# Fitting an antibody to a mixed aromatic and polar surface

Exposed aromatic rings need nonpolar cover, while nearby polar groups need partners to replace the water they lose. A binder faces both demands on this target, a TMhelix containing protein from unclassified Caudoviricetes.

Target sequence: MVAGHRNMAFMSARSIVDNATSGATHYFSGRYYQVFGRNVYHYCDDWHGWVSSNADDIDKMVKLSDLKESL

Starting antibody Fv: VH: QVQLQQPGAELVKPGASVKLSCKASGYTLTDYIDNWVKQRPGQGLEWIGNVRSDNGYINYNEKFKNKATLTVDTSSSTAYMQLSSLTSDDSAFYYCVRRDPDDNYYWGQGTLVTVSA VL: EIVMTQAAPSVPVTPGESVSISCRSSKSYLDLDGINKVNWFLQRPGQSPQLLIYRASNRASGVPDRFSGSGSETAFTLRTSRVEAEDVGVYYCMQSVPAPYTFGSGTKLELK

Backbone model:
Amino acid sequence: MVAGHRNMAFMSARSIVDNATSGATHYFSGRYYQVFGRNVYHYCDDWHGWVSSNADDIDKMVKLSDLKESL
Amino acid sequence: QVQLQQPGAELVKPGASVKLSCKASGYTLTDYIDNWVKQRPGQGLEWIGNVRSDNGYINYNEKFKNKATLTVDTSSSTAYMQLSSLTSDDSAFYYCVRRDPDDNYYWGQGTLVTVSA
Amino acid sequence: EIVMTQAAPSVPVTPGESVSISCRSSKSYLDLDGINKVNWFLQRPGQSPQLLIYRASNRASGVPDRFSGSGSETAFTLRTSRVEAEDVGVYYCMQSVPAPYTFGSGTKLELK
Repeated sequence: MVAGHRNMAFMSARSIVDNATSGATHYFSGRYYQVFGRNVYHYCDDWHGWVSSNADDIDKMVKLSDLKESL
Repeated sequence: QVQLQQPGAELVKPGASVKLSCKASGYTLTDYIDNWVKQRPGQGLEWIGNVRSDNGYINYNEKFKNKATLTVDTSSSTAYMQLSSLTSDDSAFYYCVRRDPDDNYYWGQGTLVTVSA
Repeated sequence: EIVMTQAAPSVPVTPGESVSISCRSSKSYLDLDGINKVNWFLQRPGQSPQLLIYRASNRASGVPDRFSGSGSETAFTLRTSRVEAEDVGVYYCMQSVPAPYTFGSGTKLELK
């Protein structure tokens, strides 16, 4: 269970890993992220690409590499 | 202060390739992003793409995807851009531009590439 | 791709005058976490560009306090009070929210 409680949508770890956008490193609450040190981006469907994100939720994000290892 | 060192000029023949270098000095950050920018003499600025310092992940401007190849060598603090299949349209200044996570942008002095038979 | 429009290609000024330079984006940033990564650069004659303003309103280190930036959504403004001779050059806005990052066409600040 890696989705945040506020979304109430549950995605399996396998589904999150299998549906990750190319280049994603993290996941939280329905969004895929690229996190690189203090740089934070999320994938935005409206822009068809990675856009700058605030870092407010960085401590809540799940590393996809960790999630992949748990499978 | 970060300083980016680029060769001043490159004279190349049509159809050839050139590999431009951008060597950084002055700090040890590991989470920077190196951008490349084209400027024809007397004209505006055009973003080519960037590359992450940690894993080499590249964002290309689609316009340049088949023209430029971006790499970074973190052990030498050097970014590279290779331009292939050069034509006169590629004659321009090429800047490397390093962005750190605080949104500081550090510009090299640019390399003037002249494509001439 | 986001188009950044600088409607004025040049602005003639007298030293000591206050000046505003405008930049408009083709799309609003409201749906992008409120992030306004719109930057302003000055390219003085014969030099590479230098950063003046980042994130729409923050003055870069070493930039005189006569420079300021403002704006959100689609409209962004660089202001400089009491123009000096060293302020001559071309001012570019740039967005760095989605790739491809894009520059405005530039606004040349000229004396007289």

Every structure and change in binding here is predicted, not measured. HC and LC mark the antibody's heavy and light chains, each numbered sequentially. Initially, the HC loops gather around the target's Phe36, while the LC meets target residues Trp47, Val51 and Ser52.

## The loops near target Phe36 and Arg31

Is a design with HC leucine 29 to methionine and LC aspartate 33 to tyrosine a stronger binder than the start? No, it is predicted to be far weaker. HC Leu29 only grazes target Arg38, but LC Asp33 forms a salt bridge with target Arg31 that neutral tyrosine cannot make. That loss may matter, though the variant cannot be placed reliably.

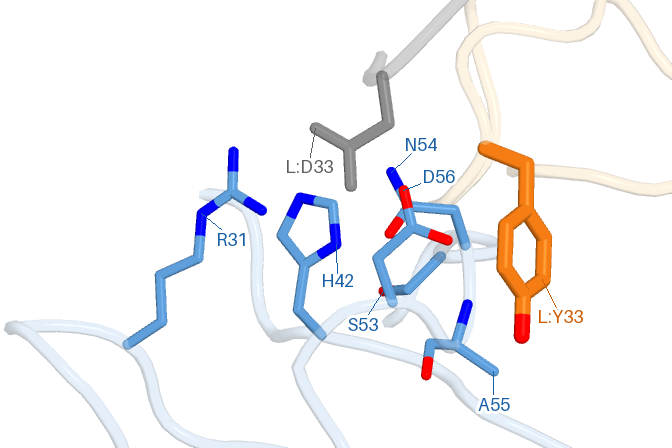
LC aspartate 33 (gray) to tyrosine (orange), laid onto the earlier pose, with target residues including Arg31 and His42 in blue. These views use one predicted model apiece and draw its polar contacts as dashes; the description keeps to bonds found in a majority of the models.

Would HC arginine 52 to lysine and HC serine 53 to phenylalanine make the antibody bind any differently? Yes, much more weakly, by prediction. Originally the arginine rests against target Phe36 and the serine brushes it. No dependable pose emerges, and keeping the positive charge is apparently not enough in this pairing.

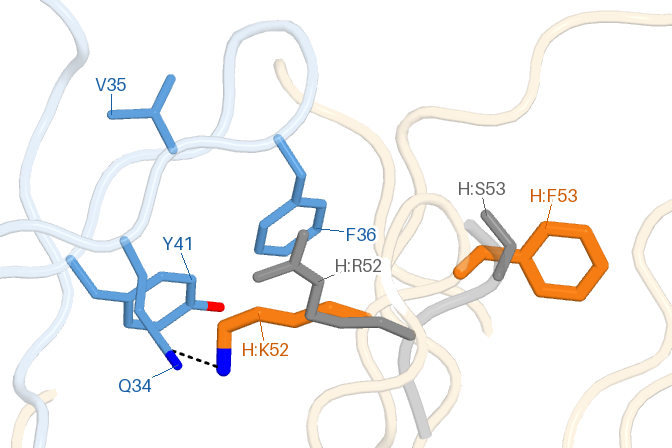
HC arginine 52 to lysine and serine 53 to phenylalanine, near target Val35 and Phe36.

How do HC arginine 52 to serine and HC serine 53 to glycine alter the interaction? The modelled interaction is greatly diminished. Shrinking both residues probably removes support for target Phe36, although the new arrangement is uncertain.

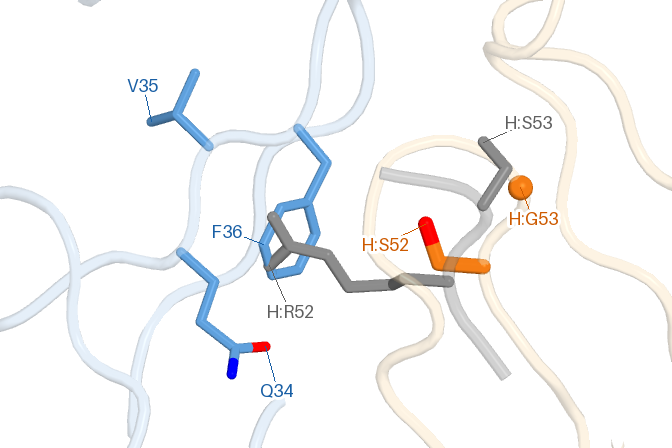
HC arginine 52 to serine and serine 53 to glycine, near target Gln34, Val35 and Phe36.

Should HC aspartate 54 to glutamate with LC aspartate 33 to glutamate be avoided? Yes, predicted binding drops. The aspartates meet target Phe36 and Arg31, respectively. Glutamate keeps the charge but adds a carbon, so reach may matter, though no trustworthy pose confirms this.

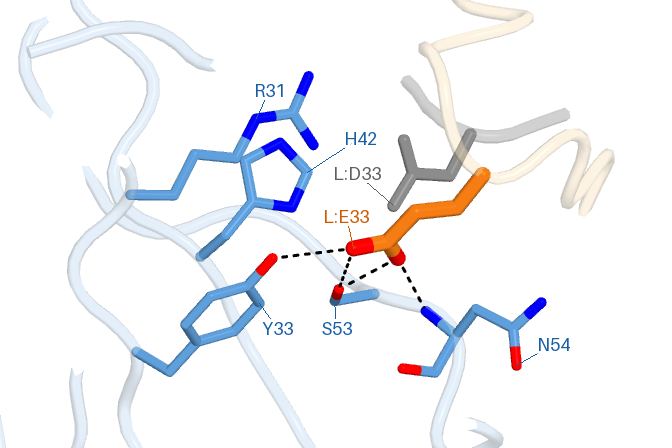
LC aspartate 33 to glutamate, near target Arg31 and His42.

Do HC aspartate 31 to tryptophan and LC valine 97 to tyrosine improve complementarity? No, computed binding worsens sharply. The aspartate touches target Phe36 and Gly37 and hydrogen bonds with Arg38 and Asn39, while the valine meets target Val51. The larger rings may crowd these spots, but their placement is unresolved.

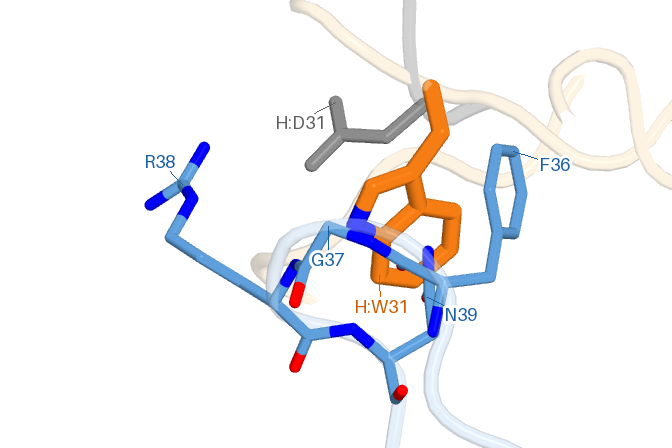
HC aspartate 31 to tryptophan, laid onto the earlier pose, near target Phe36 through Asn39.

Does a design with HC aspartate 31 to glycine and HC tyrosine 57 to alanine bind more strongly? No, it is expected to be weaker. Trimming removes side chains that meet the target's Arg38 backbone and Gly23, a plausible cost, though the pose is unsettled.

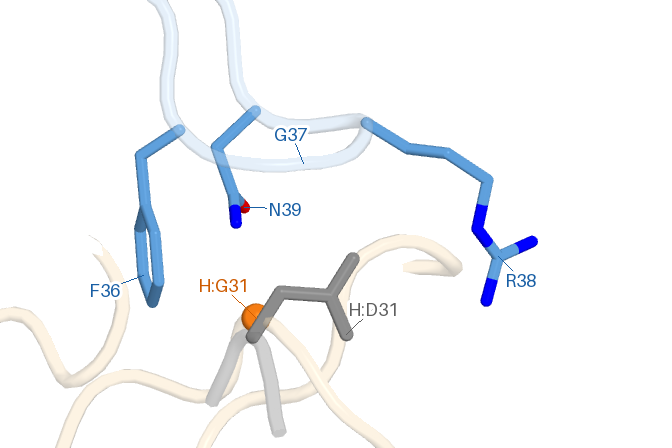
HC aspartate 31 to glycine, laid onto the earlier pose, near target Phe36 through Asn39.

Would HC threonine 30 to valine, tyrosine 32 to isoleucine and proline 101 to tryptophan make a difference? Yes, predicted binding is far weaker. The threonine and tyrosine skim target Phe36, and the proline lies against target Arg38 and Asn39. Losing proline's rigidity could reshape the loop, but there is no reliable structure to judge by.

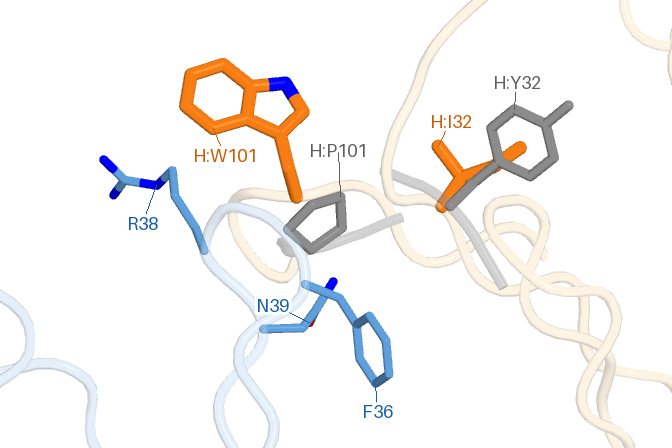
HC proline 101 to tryptophan and tyrosine 32 to isoleucine, near target Phe36, Arg38 and Asn39.

What do LC aspartate 33 to tyrosine and LC tyrosine 101 to tryptophan do to the interaction? They are predicted to diminish it greatly. LC Tyr101 has no lasting target contact, and the variant finds no convincing pose. The salt bridge to target Arg31 is again a suspect, though its loss is not tested alone.

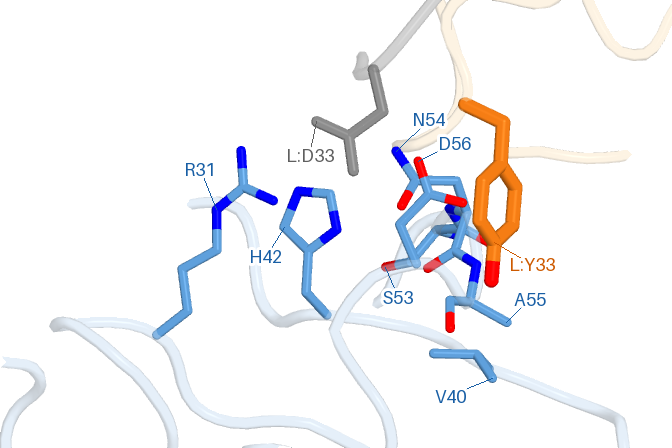
LC aspartate 33 to tyrosine, laid onto the earlier pose, near target Arg31 and His42.

## The strands carrying target Phe36 and Ser52

Should HC arginine 99 to glutamine, LC tyrosine 29 to phenylalanine and LC serine 96 to histidine be avoided? No, together they boost predicted binding, giving the best design so far. HC Arg99's hydrogen bonds to target Asn39 and Tyr41 give way to light contact, and HC Asp31 loses its bonds too. However, the backbones of LC His96 and LC Ile35 now bond to target Ser52, and HC Arg52 bonds to the target's Val35 backbone. LC position 29 stays out of steady contact. The gain may reflect this rearranged network, and all three changes carry forward.

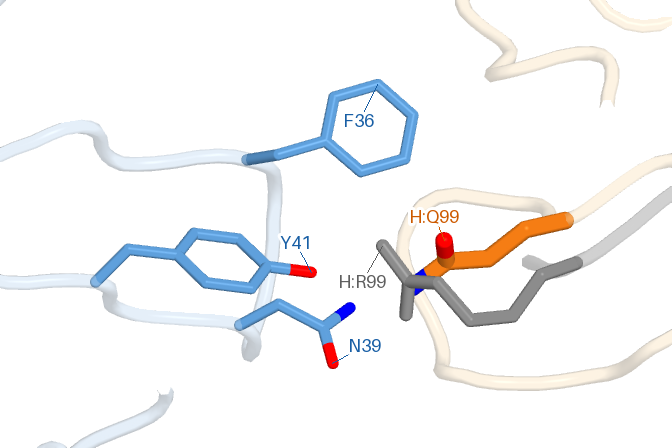
HC arginine 99 to glutamine, with the old binder laid onto the new pose, near target Phe36, Asn39 and Tyr41.

Do HC arginine 52 to alanine and LC glycine 34 to methionine improve on that fit? No, modelled binding is much worse. Alanine loses arginine's hold on target Val35 and Phe36, and methionine finds no steady partner. LC hydrogen bonds to target Asn39, Trp47 and Ser52 also disappear, suggesting widespread disruption.

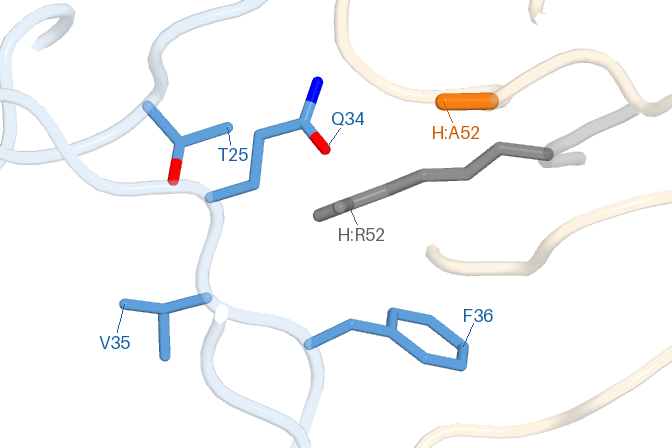
HC arginine 52 to alanine, near target Val35 and Phe36.

Is a design with HC isoleucine 33 to tyrosine, LC glycine 34 to isoleucine and LC proline 98 to methionine stronger? No, it is computed to be weaker. Tyrosine keeps contact with target Phe36, the new isoleucine reaches target Trp47, and methionine adds target Val51. But LC Ile2 leaves target Trp47, and LC Ile35 loses its packing and backbone bond with target Ser52, which may outweigh those gains.

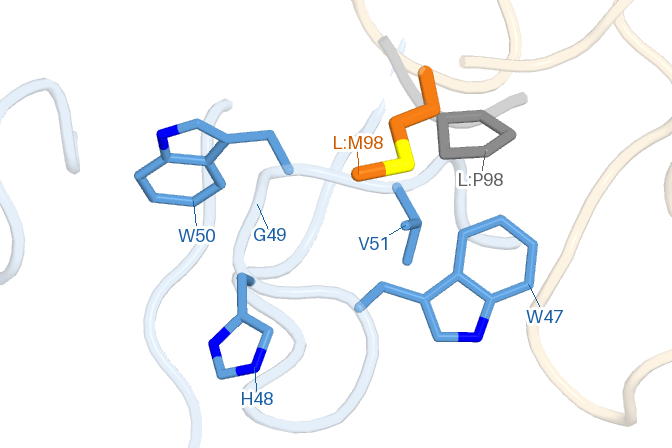
LC proline 98 to methionine, near target Trp47 and Val51.

Would HC aspartate 31 to leucine and HC aspartate 102 to serine affect binding? Yes, it is predicted to strengthen, and both changes join the best design so far. Leucine touches target Phe36 as aspartate does, but its nonpolar surface plausibly suits the ring better. Serine gives up a salt bridge to target Arg38, which seems dispensable in this combination.

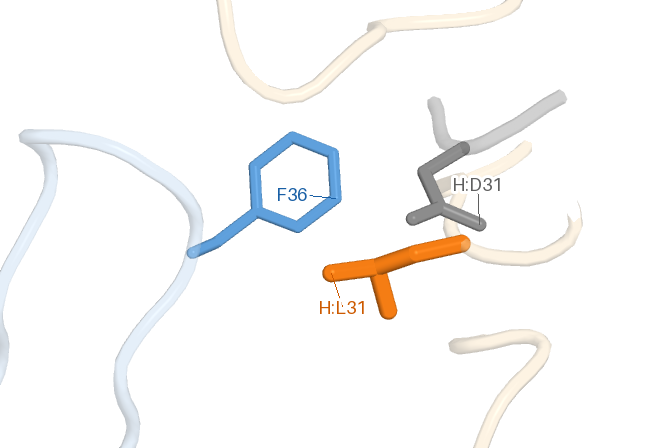
HC aspartate 31 to leucine, beside target Phe36.

## The patches around target Trp47, Val51 and Phe36

How do HC tyrosine 32 to aspartate and LC leucine 32 to lysine alter the interaction? It is greatly diminished in the prediction. HC position 32 still skims target Phe36, while lysine loses leucine's contact with target Trp47. Both changes put charge where a nonpolar surface probably serves better.

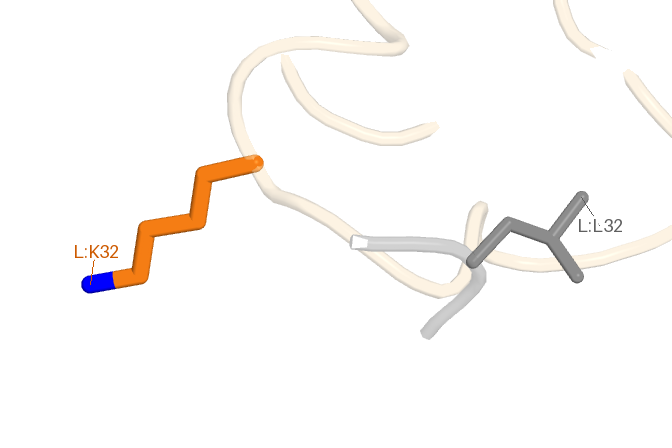
LC leucine 32 to lysine, with the old binder laid onto the new pose and no target residue close enough to draw.

Should HC isoleucine 33 to threonine with LC glycine 34 to alanine be avoided? Yes, expected binding drops. Smaller, more polar threonine only brushes target Phe36, where isoleucine sits snugly. New contacts from alanine to target Val51 and from HC Arg52 to target Phe36 apparently do not compensate.

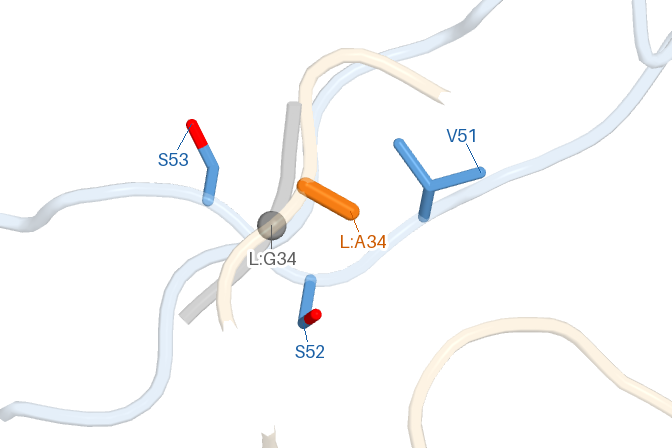
LC glycine 34 to alanine, near target Val51, Ser52 and Ser53.

Do LC asparagine 58 to aspartate and LC proline 98 to phenylalanine improve complementarity? Yes, predicted binding improves, and both changes are kept. Proline meets target Trp47, whereas phenylalanine also spreads across Gly49, Trp50 and Val51. That broader cover is the likelier cause, since LC position 58 makes no steady contact either way, though neither change is tested alone. HC Tyr57 also gains contact with target Gln34, and LC Arg55 with target Arg38.

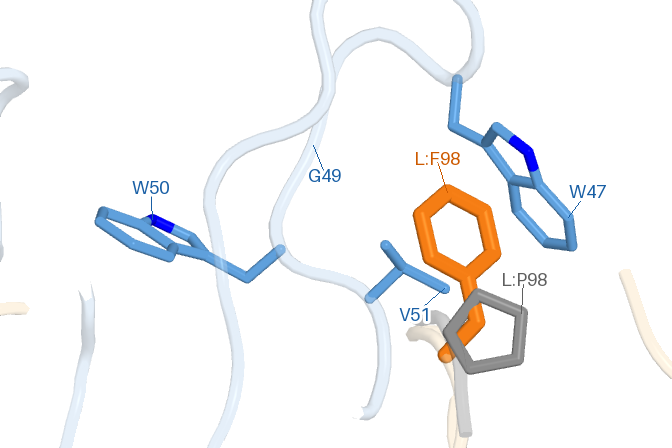
LC proline 98 to phenylalanine, near target Trp47, Gly49, Trp50 and Val51.

Is a design with HC proline 101 to aspartate and LC leucine 32 to isoleucine stronger than the best so far? No, it is modelled as far weaker. Isoleucine still touches target Trp47 and Val51 but lacks leucine's backbone bond to target Ser52. Aspartate replaces proline against target Phe36, where burying a charge could also be costly.

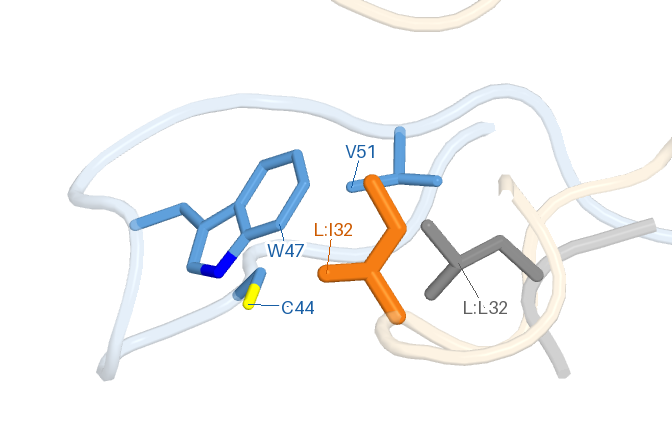
LC leucine 32 to isoleucine, with the old binder laid onto the new pose, near target Trp47 and Val51.

Would HC arginine 52 to isoleucine and HC proline 101 to valine leave binding any different? Yes, it is predicted to be much weaker. Valine keeps target Phe36 and adds Gly37, but isoleucine cannot reproduce arginine's hydrogen bond to the target's Val35 backbone. Lost bonds from HC Tyr57 to target Trp50 and from LC Lys37 to target Ser53 may add to the cost.

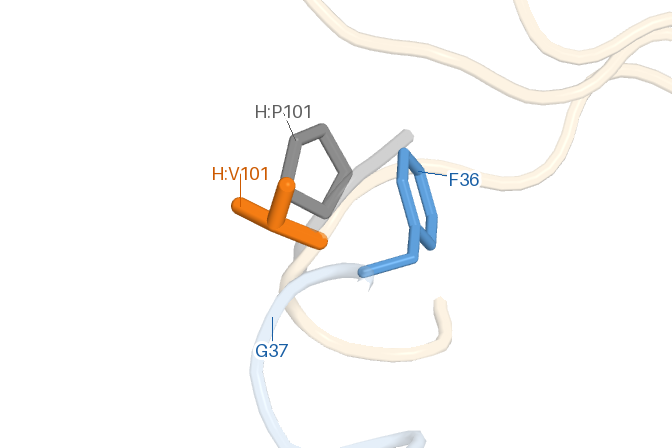
HC proline 101 to valine, near target Phe36 and Gly37.

How do HC tyrosine 57 to alanine, LC glycine 34 to phenylalanine and LC valine 97 to histidine affect the interaction? The computed interaction is diminished. Histidine adds a hydrogen bond to target Ser52, but phenylalanine only grazes the surface, and alanine gives up tyrosine's contacts with target Ser22, Gln34 and Trp50. LC Leu32 also slips off target Trp47 and Val51, so the losses seem to dominate.

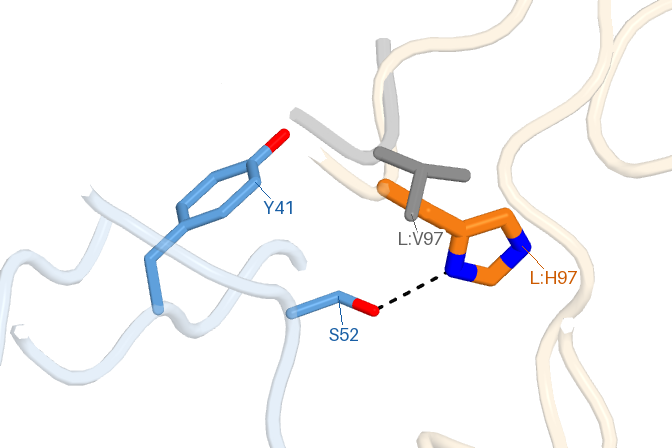
LC valine 97 to histidine, near target Tyr41 and Ser52.

## The whole interface

The best design overall carries HC Leu31, Gln99 and Ser102 with LC Phe29, Asp58, His96 and Phe98, and is predicted to bind far better than the start.

Final sequence: VH: QVQLQQPGAELVKPGASVKLSCKASGYTLTLYIDNWVKQRPGQGLEWIGNVRSDNGYINYNEKFKNKATLTVDTSSSTAYMQLSSLTSDDSAFYYCVRQDPSDNYYWGQGTLVTVSA VL: EIVMTQAAPSVPVTPGESVSISCRSSKSFLDLDGINKVNWFLQRPGQSPQLLIYRASDRASGVPDRFSGSGSETAFTLRTSRVEAEDVGVYYCMQHVFAPYTFGSGTKLELK

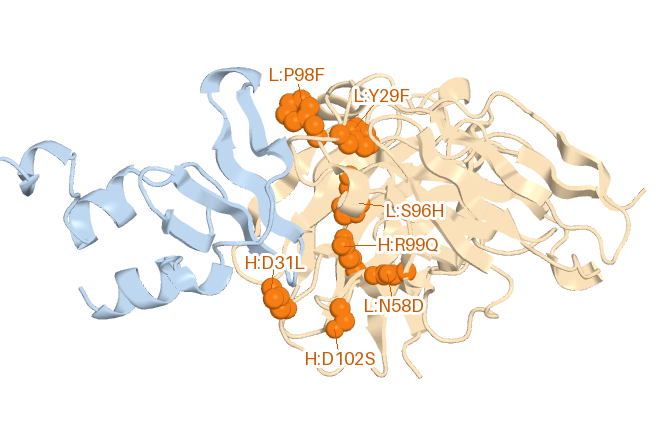
The final complex, with the target pale blue, the binder pale orange and side chains that differ from the start as orange spheres.

The predictions favor uncharged, mostly nonpolar cover for target Phe36, supplied by HC Leu31, Ile33, Gln99 and Pro101. Over target Trp47 and Val51, they favor an aromatic ring at LC position 98 and leucine at LC position 32.

Hydrogen bonds complete the modelled fit. HC Arg52 offers a long donor to the target's Val35 backbone, and HC Tyr57 both covers and bonds to target Trp50. LC His96 bonds to target Tyr41, while LC Lys37 and the backbones of LC Leu32, Asp33 and Val97 engage target Ser52.

The predictions disfavor replacing HC Arg52, Tyr57 or Pro101, replacing LC Asp33, enlarging LC Gly34, and adding charge beside the target's aromatic rings. Because the changes come in groups, each of these preferences remains an inference.